User: The target is a LuxR family transcriptional regulator from Planctomycetota, possibly just one domain of it.

Target sequence: MLFAADLQVFSETEWADLHRNLGLSRRQAQIVERLLCGRSDKQIAKELEVSVPTVRTHLGRLFMRFGVADRCELILHMFTCFREQCRRFECPRCM

Starting binder: SSKKFKKLLDEAKEIIEELLDAKKKFKNPPHADYFINLAKNLTKQIKKAEKKGDEEAFEQLKNQVKLMKDLAKLIIKQAKKSQ

Predicted complex (target, then binder):
């Protein structure tokens, strides 16, 4: 569940496919899931039981890897990748 | 108490209007329809949380509205560059 209770951005299957296709580590996927739910760096650190600098290090690596400047661009990149994945399978949620 | 929920609801409605306006002004704002639907769903959740006086839900919804606001600004910025 990546947004508030009655709205899912991605199903668990869609997320698993996206996570795998992008080659995210388990920790990177845990961080991205929470970004998509609107969690702050501090909230992510608390939920994953790591330090805030650790979260920011992972985010920085994700920004560099995907050529994005910040968390909002990363999130839009994830939606773009999902839309391309969904078009390939003719999913109506992306159309 | 009720005032903070109404303010947050107004913020979510403003995001919807900004994205609808962007669709009129620009050819292809990225993901606009998808984000309009997400924002509409947030308005429903804010109204539900207001009825219950759900303070914990309010904090989660506040974070999500802030995220949607920042994403809408980026979508509009990208649409302007594509003009």
């Amino acid at each position: 569940m990546l947004f508030a209770a009655d709205l899912q951005v991605f199903s668990e299957t869609e997320w698993a496919d996206l996570h795998r296709n992008l080659g995210l580590s388990r920790r990177q996927a845990q961080i991205v899931e929470r970004l998509l739910c609107g969690r702050s760096d501090k909230q992510i650190a608390k939920e994953l039981e790591v330090s805030v600098p650790t979260v920011r290090t992972h985010l920085g690596r994700l920004f560099m890897r995907f050529g994005v400047a910040d968390r909002c661009e990363l999130i839009l990149h994830m939606f773009t990748c999902f839309r391309e994945q969904c078009r390939r399978f003719e999913c109506p949620r992306c159309m | 108490s009720s005032k903070k929920f109404k303010k947050l609801l107004d913020e979510a409605k403003e995001i919807i209007e900004e994205l609808l306006d962007a669709k009129k002004k620009f050819k292809n704002p990225p993901h606009a329809d998808y984000f309009i639907n997400l924002a509409k769903n947030l308005t429903k959740q804010i109204k539900k949380a207001e009825k219950k006086g759900d303070e914990e839900a309010f904090e989660q919804l506040k974070n999500q509205v802030k995220l949607m606001k920042d994403l809408a600004k980026l979508i509009i910025k990208q649409a302007k560059k594509s003009q």

Advisor: The structures and binding effects here are computed rather than measured, so they may be mistaken.

User: What happens if the binder changes from Q to R at position 64?

Advisor: That swap is predicted to impair binding, so the starting design stays. Q64, on the binder's third helix, rests against target F3 and A4. The arginine design has no reliable placement, but a longer, charged side chain may suit this nonpolar patch poorly.

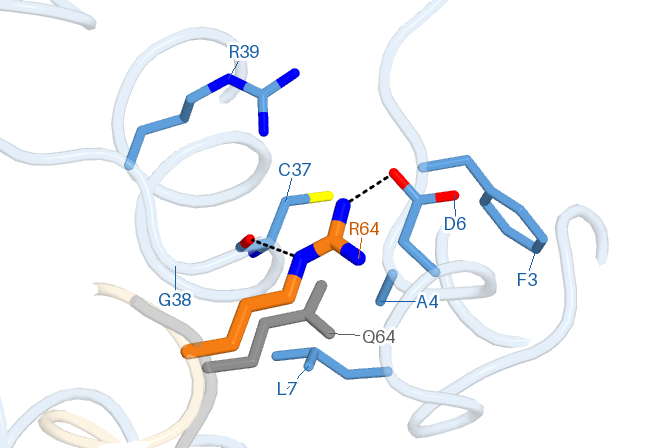
Q to R at position 64 near target F3, A4 and C37, with the old side chain gray, the new one orange and target residues blue. Throughout, dashed lines are the polar contacts of just the one model drawn; the text goes by what most predictions agree on, which may be fewer bonds.

User: What about H to F at position 31 together with N to Y at position 37?

Advisor: The pair is expected to help, and this becomes the best design so far. In a binder loop, H31 touches target L76, T80 and R83 and hydrogen-bonds to T80. F31 gives up that bond but keeps those neighbors and adds target F79. Binder position 37, on the second helix, has no consistent contact before or after. Better nonpolar packing by F31 is a plausible cause, though this design cannot separate the swaps.

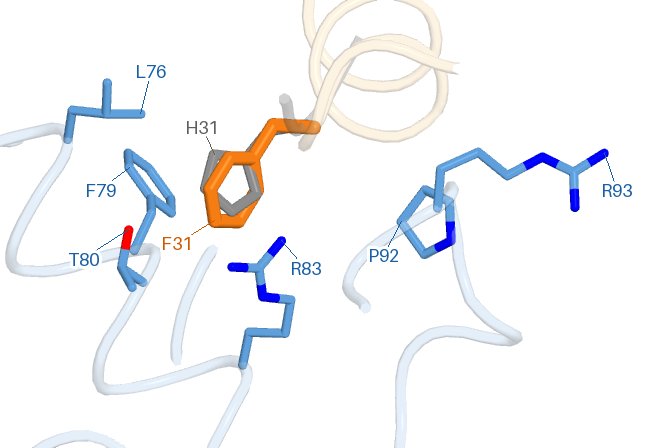
H to F at position 31, with target L76, F79, T80 and R83.

User: How does L to Y at position 67 fare?

Advisor: It is predicted to impair binding severely and is dropped. L67, on the binder's third helix, sits against target F3 and I75. The tyrosine design cannot be placed with confidence; perhaps this hydrophobic spot has no room for a large ring with a polar tip.

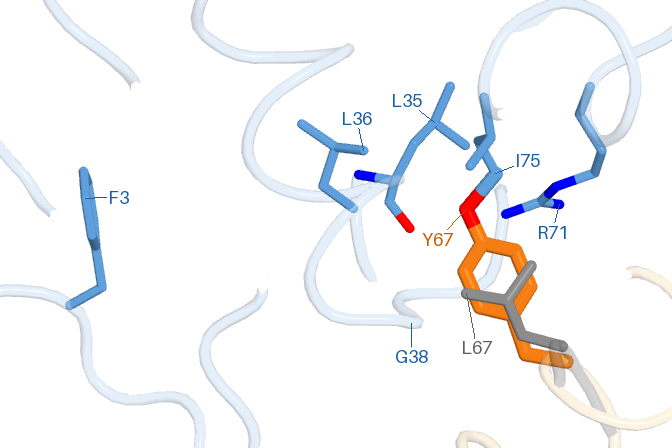
L to Y at position 67, with target F3, L36 and I75.

User: And P to L at position 30?

Advisor: This is expected to hurt, so proline stays. In the binder's loop, P30 grazes target R83, while leucine grazes R83 and M95. Elsewhere, binder N63 gains a hydrogen bond to target Q43, but binder Y34 loses target V9, and binder Q64 loses its bond to the backbone of target A4. Proline's rigidity may hold the loop in a useful shape.

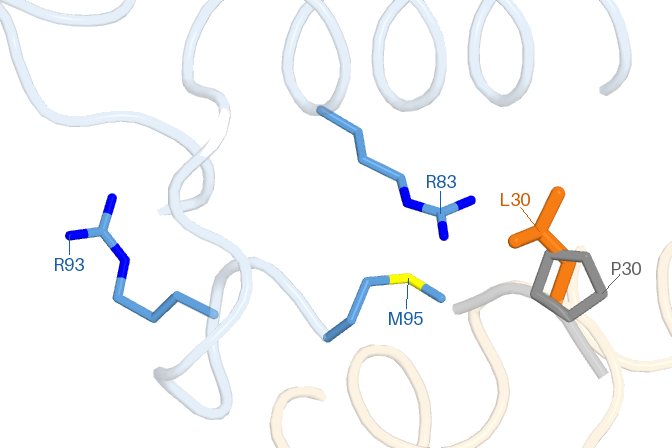
P to L at position 30, with target R83, R93 and M95.

User: What does Q to D at position 60 do?

Advisor: The swap is predicted to impair binding and is not kept. Q60, on the binder's third helix, hydrogen-bonds to the backbone of target C37. Aspartate is shorter and may be unable to make that bond, although its position is uncertain.

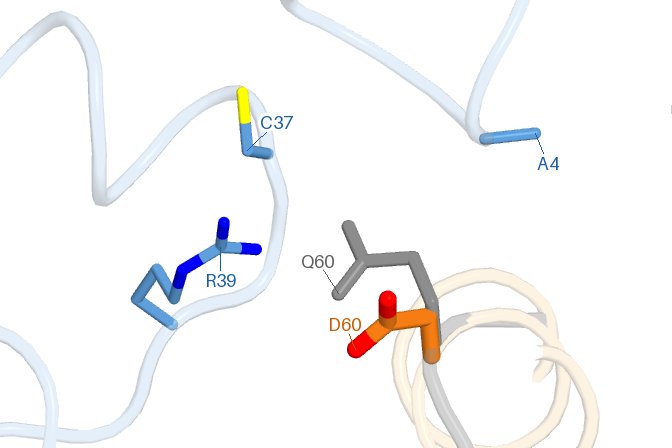
Q to D at position 60, laid onto the earlier design's pose, with target A4, C37 and R39.

User: What about F to Y at position 31?

Advisor: Tyrosine is expected to hurt, so phenylalanine remains. From the binder's loop, F31 lies against target L76, F79, T80 and R83. No dependable arrangement emerges for tyrosine, but the only difference is a hydroxyl, which may be costly to bury there.

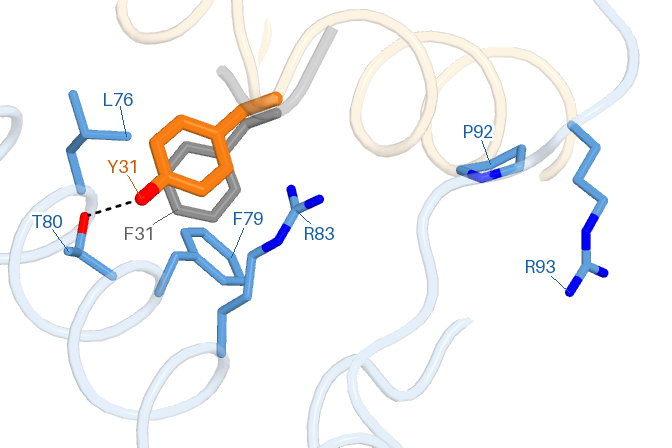
F to Y at position 31, with target L76, F79, T80 and R83.

User: Suppose a design combines F to D at position 35 with L to I at position 61.

Advisor: That is predicted to impair binding sharply, and neither swap is kept. F35, on the binder's second helix, meets target F79, while L61, on its third, has no lasting target contact. The new contacts are unclear. Putting a charge beside an aromatic ring is the likelier problem, but the isoleucine could contribute.

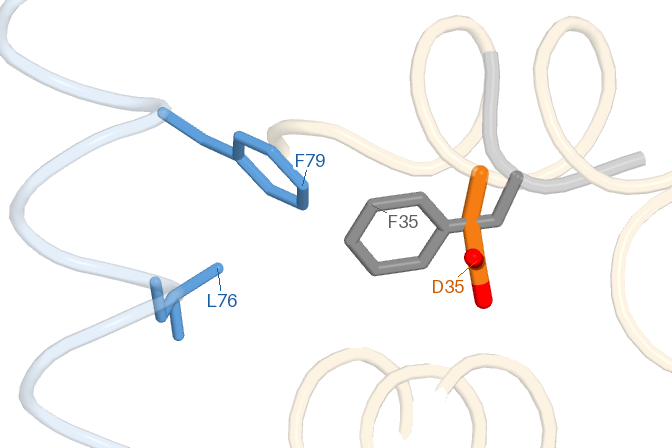
F to D at position 35, with target L76 and F79.

User: How about Q to L at position 64 with L to V at position 74?

Advisor: Predicted binding is about unchanged, so the best design so far stands. Both sites lie on the binder's third helix. L64 still touches target F3 and leans on C37, but lacks glutamine's hydrogen bonds to the A4 and C37 backbone. The smaller V74 keeps target L76 and loses C72 and E73. Target L76 also trades binder F31 for L71, and binder Q45 leaves target A4. The swaps may each be neutral or may offset each other.

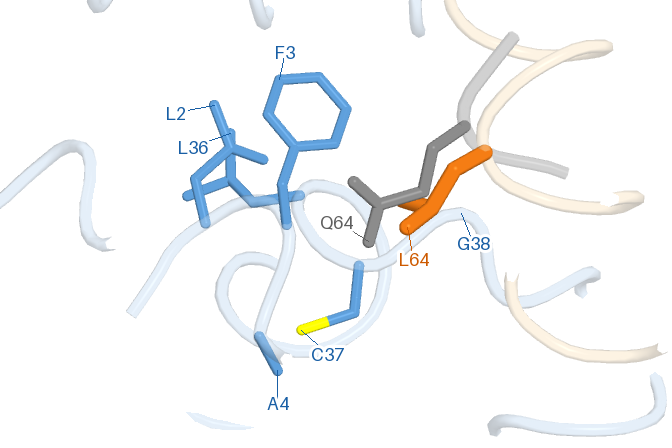
Q to L at position 64, with target F3, A4 and C37.

User: And L to Y at position 61 with L to I at position 74?

Advisor: Together they are expected to hurt badly, and both are dropped. On the binder's third helix, L61 has no regular target partner, whereas L74 meets target C72, E73 and L76. The new design has no trustworthy placement. Tyrosine might crowd the binder's fold, or isoleucine's branching might suit the helix poorly, but neither can be singled out.

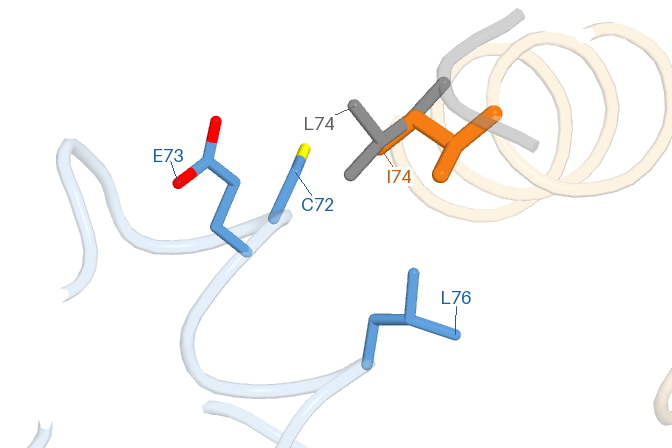
L to I at position 74, with target C72, E73 and L76.

User: What comes of I to M at position 75?

Advisor: Methionine is predicted to impair binding greatly, so isoleucine stays. The binder's I75, on its third helix, presses against target L76. Where methionine would sit is unresolved. Since both are hydrophobic, the compact, branched shape probably matters.

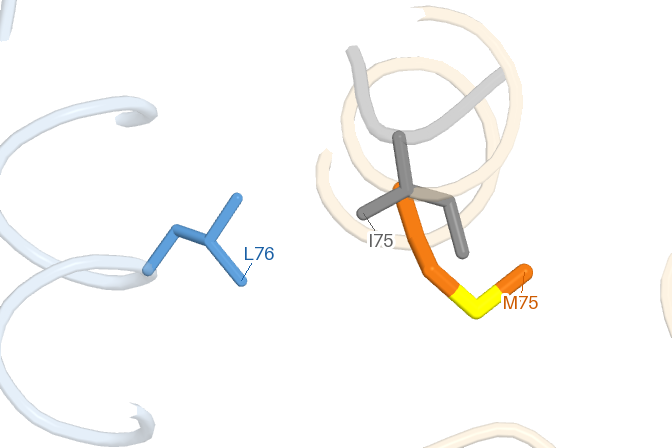
I to M at binder position 75, with target L76.

User: What about F to S at position 31?

Advisor: This swap is expected to hurt a great deal and is discarded. The serine design cannot be reliably positioned, but so small and polar a residue is unlikely to cover target L76, F79, T80 and R83 as the ring does. With the milder setback from tyrosine, this suggests the loop position needs nonpolar bulk.

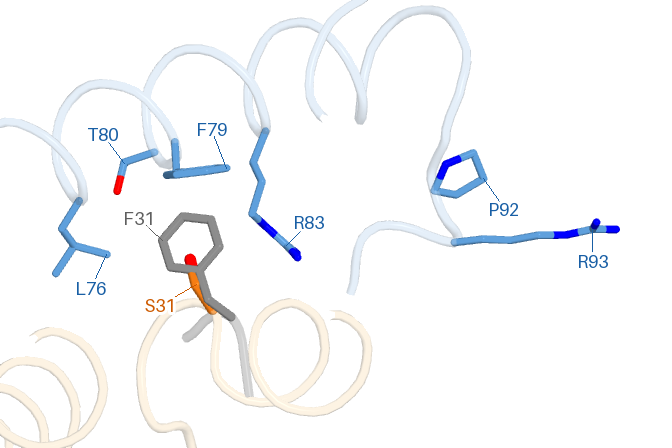
F to S at position 31, with target L76, F79, T80 and R83.

User: How does Y to F at position 34 fare?

Advisor: It is predicted to improve binding and joins the best design so far. On the binder's second helix, Y34 touches target V9 and F79, while F34 keeps only F79. Binder N63 gains a hydrogen bond to target Q43, and binder Q64 loses its bond to the backbone of target A4. These contacts do not clearly explain the gain, though shedding the hydroxyl may make the ring easier to bury.

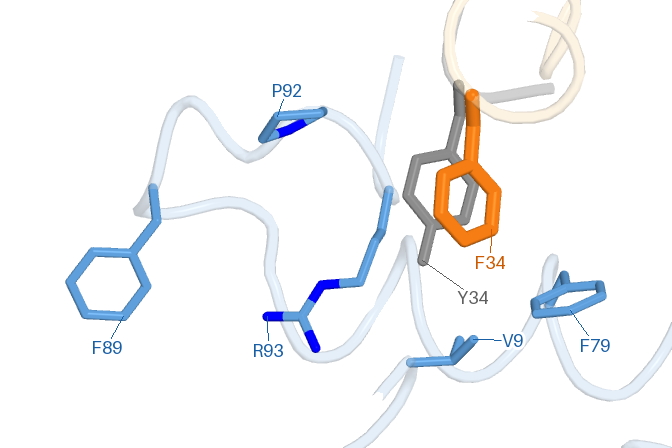
Y to F at position 34, with target V9, F79 and F89.

User: And L to K at position 74?

Advisor: Little change in binding is expected, and leucine is retained. From the binder's third helix, lysine still touches target C72 and E73 and forms salt bridges with D70 and E73, but leaves L76. Binder L71 picks up target L76, while binder N63 loses its bond to target Q43. Charge pairing at this acidic patch may roughly repay the losses.

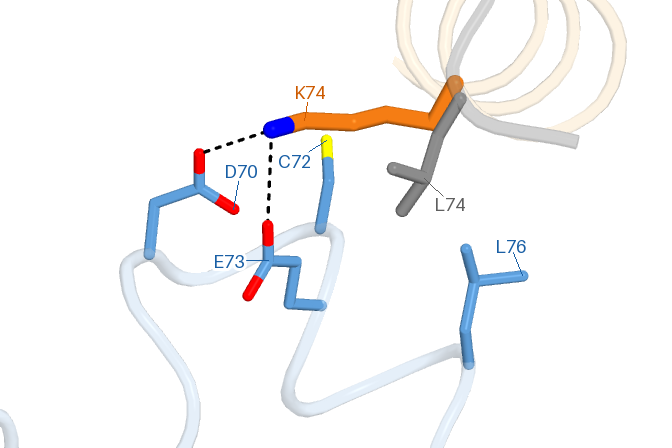
L to K at position 74, with target D70, C72, E73 and L76.

User: What does N to G at position 63 do?

Advisor: Glycine is expected to help, and the swap carries forward. N63, on the binder's third helix, hydrogen-bonds to target Q43, whereas glycine only brushes target G38. However, binder L67 now reaches target L36 and G38, and binder L42 reaches target F3. Removing the side chain may let the neighboring surfaces settle closer.

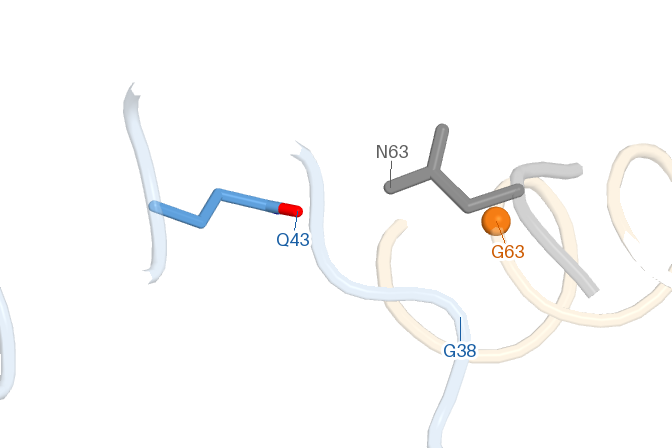
N to G at position 63, with target G38 and Q43.

User: What about Q to A at position 45?

Advisor: This design is predicted to improve binding, making it the best design so far. Either residue, on the binder's second helix, touches target A4. With alanine, binder L42 also meets A4, and binder Q64 regains its bond to that residue's backbone and rests against target C37. A small, helix-friendly side chain seems to allow a snugger fit.

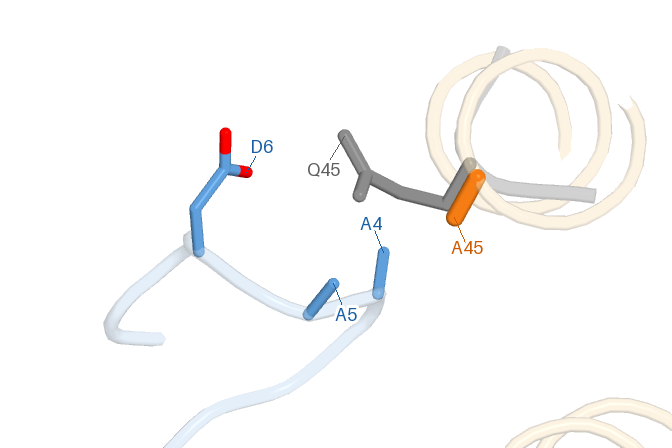
Q to A at position 45, with target A4, A5 and D6.

User: On this design, what happens with Q to R at position 64?

Advisor: Arginine is again expected to hurt, so glutamine stays. Binder Q64 hydrogen-bonds to the backbone of target L2, A4 and C37 and lies against F3 and C37. Arginine keeps touching C37 but otherwise turns to target L7, contacting it and bonding to its backbone. Binder L38 and L42 lose target F3, and L42 also loses A4, suggesting that the longer side chain disturbs nearby packing.

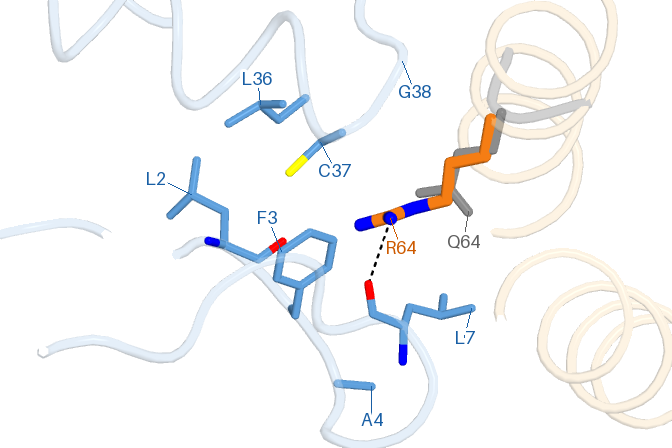
Q to R at position 64, with target L2, F3, A4, L7 and C37.

User: And Q to D at position 60 on the same background?

Advisor: Here it is predicted to leave binding much the same, and it is not adopted. Binder Q60 now only skims target R39, and aspartate forms a salt bridge with it. Glutamine no longer has a bond to target C37 to lose, which may explain why the earlier penalty disappears.

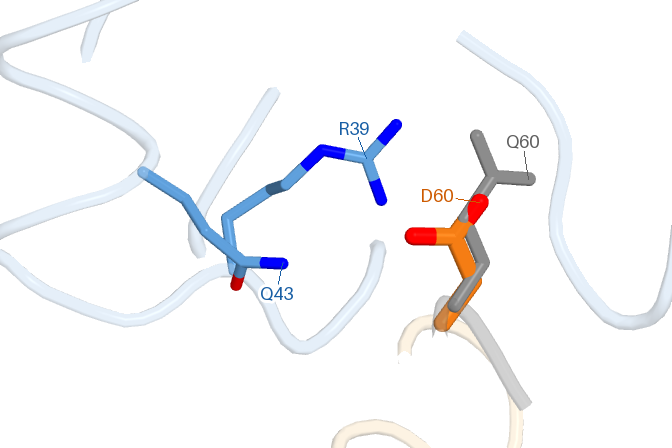
Q to D at position 60, with target R39 and Q43.

User: Which design is best overall?

Advisor: It carries H to F at position 31, Y to F at position 34, N to Y at position 37, Q to A at position 45 and N to G at position 63. Together these are predicted to improve binding greatly over the start, with a confidently modelled interface.

Final binder: SSKKFKKLLDEAKEIIEELLDAKKKFKNPPFADFFIYLAKNLTKAIKKAEKKGDEEAFEQLKGQVKLMKDLAKLIIKQAKKSQ

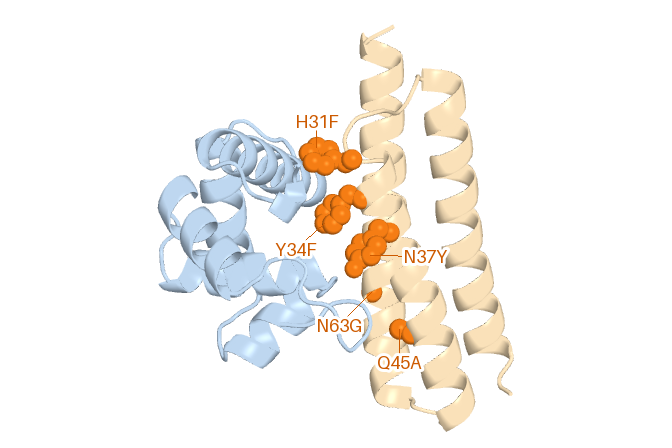
The whole final complex, with the target pale blue, the binder pale orange and side chains that differ from the start as orange spheres.

User: What does this target want from a binder?

Advisor: The predictions favor closely fitted hydrophobic coverage. Binder F31, F34 and F35 gather around target F79, while binder L71, L74 and I75 cover the target helix from C72 to L76. Binder L38, L42 and M68 meet target F3, and binder L67 lies against target L36 and G38. Glutamine suits binder position 64, where it bonds to the target's backbone, and small residues at 45 and 63 appear to let the surfaces close up.

They also favor keeping binder P30 and avoiding serine or tyrosine at 31, arginine at 64, tyrosine at 67, methionine at 75 and, less certainly, aspartate at 35. Salt bridges from positions 60 and 74 can be tolerated but bring no expected gain, so nonpolar fit looks more valuable here than added charge.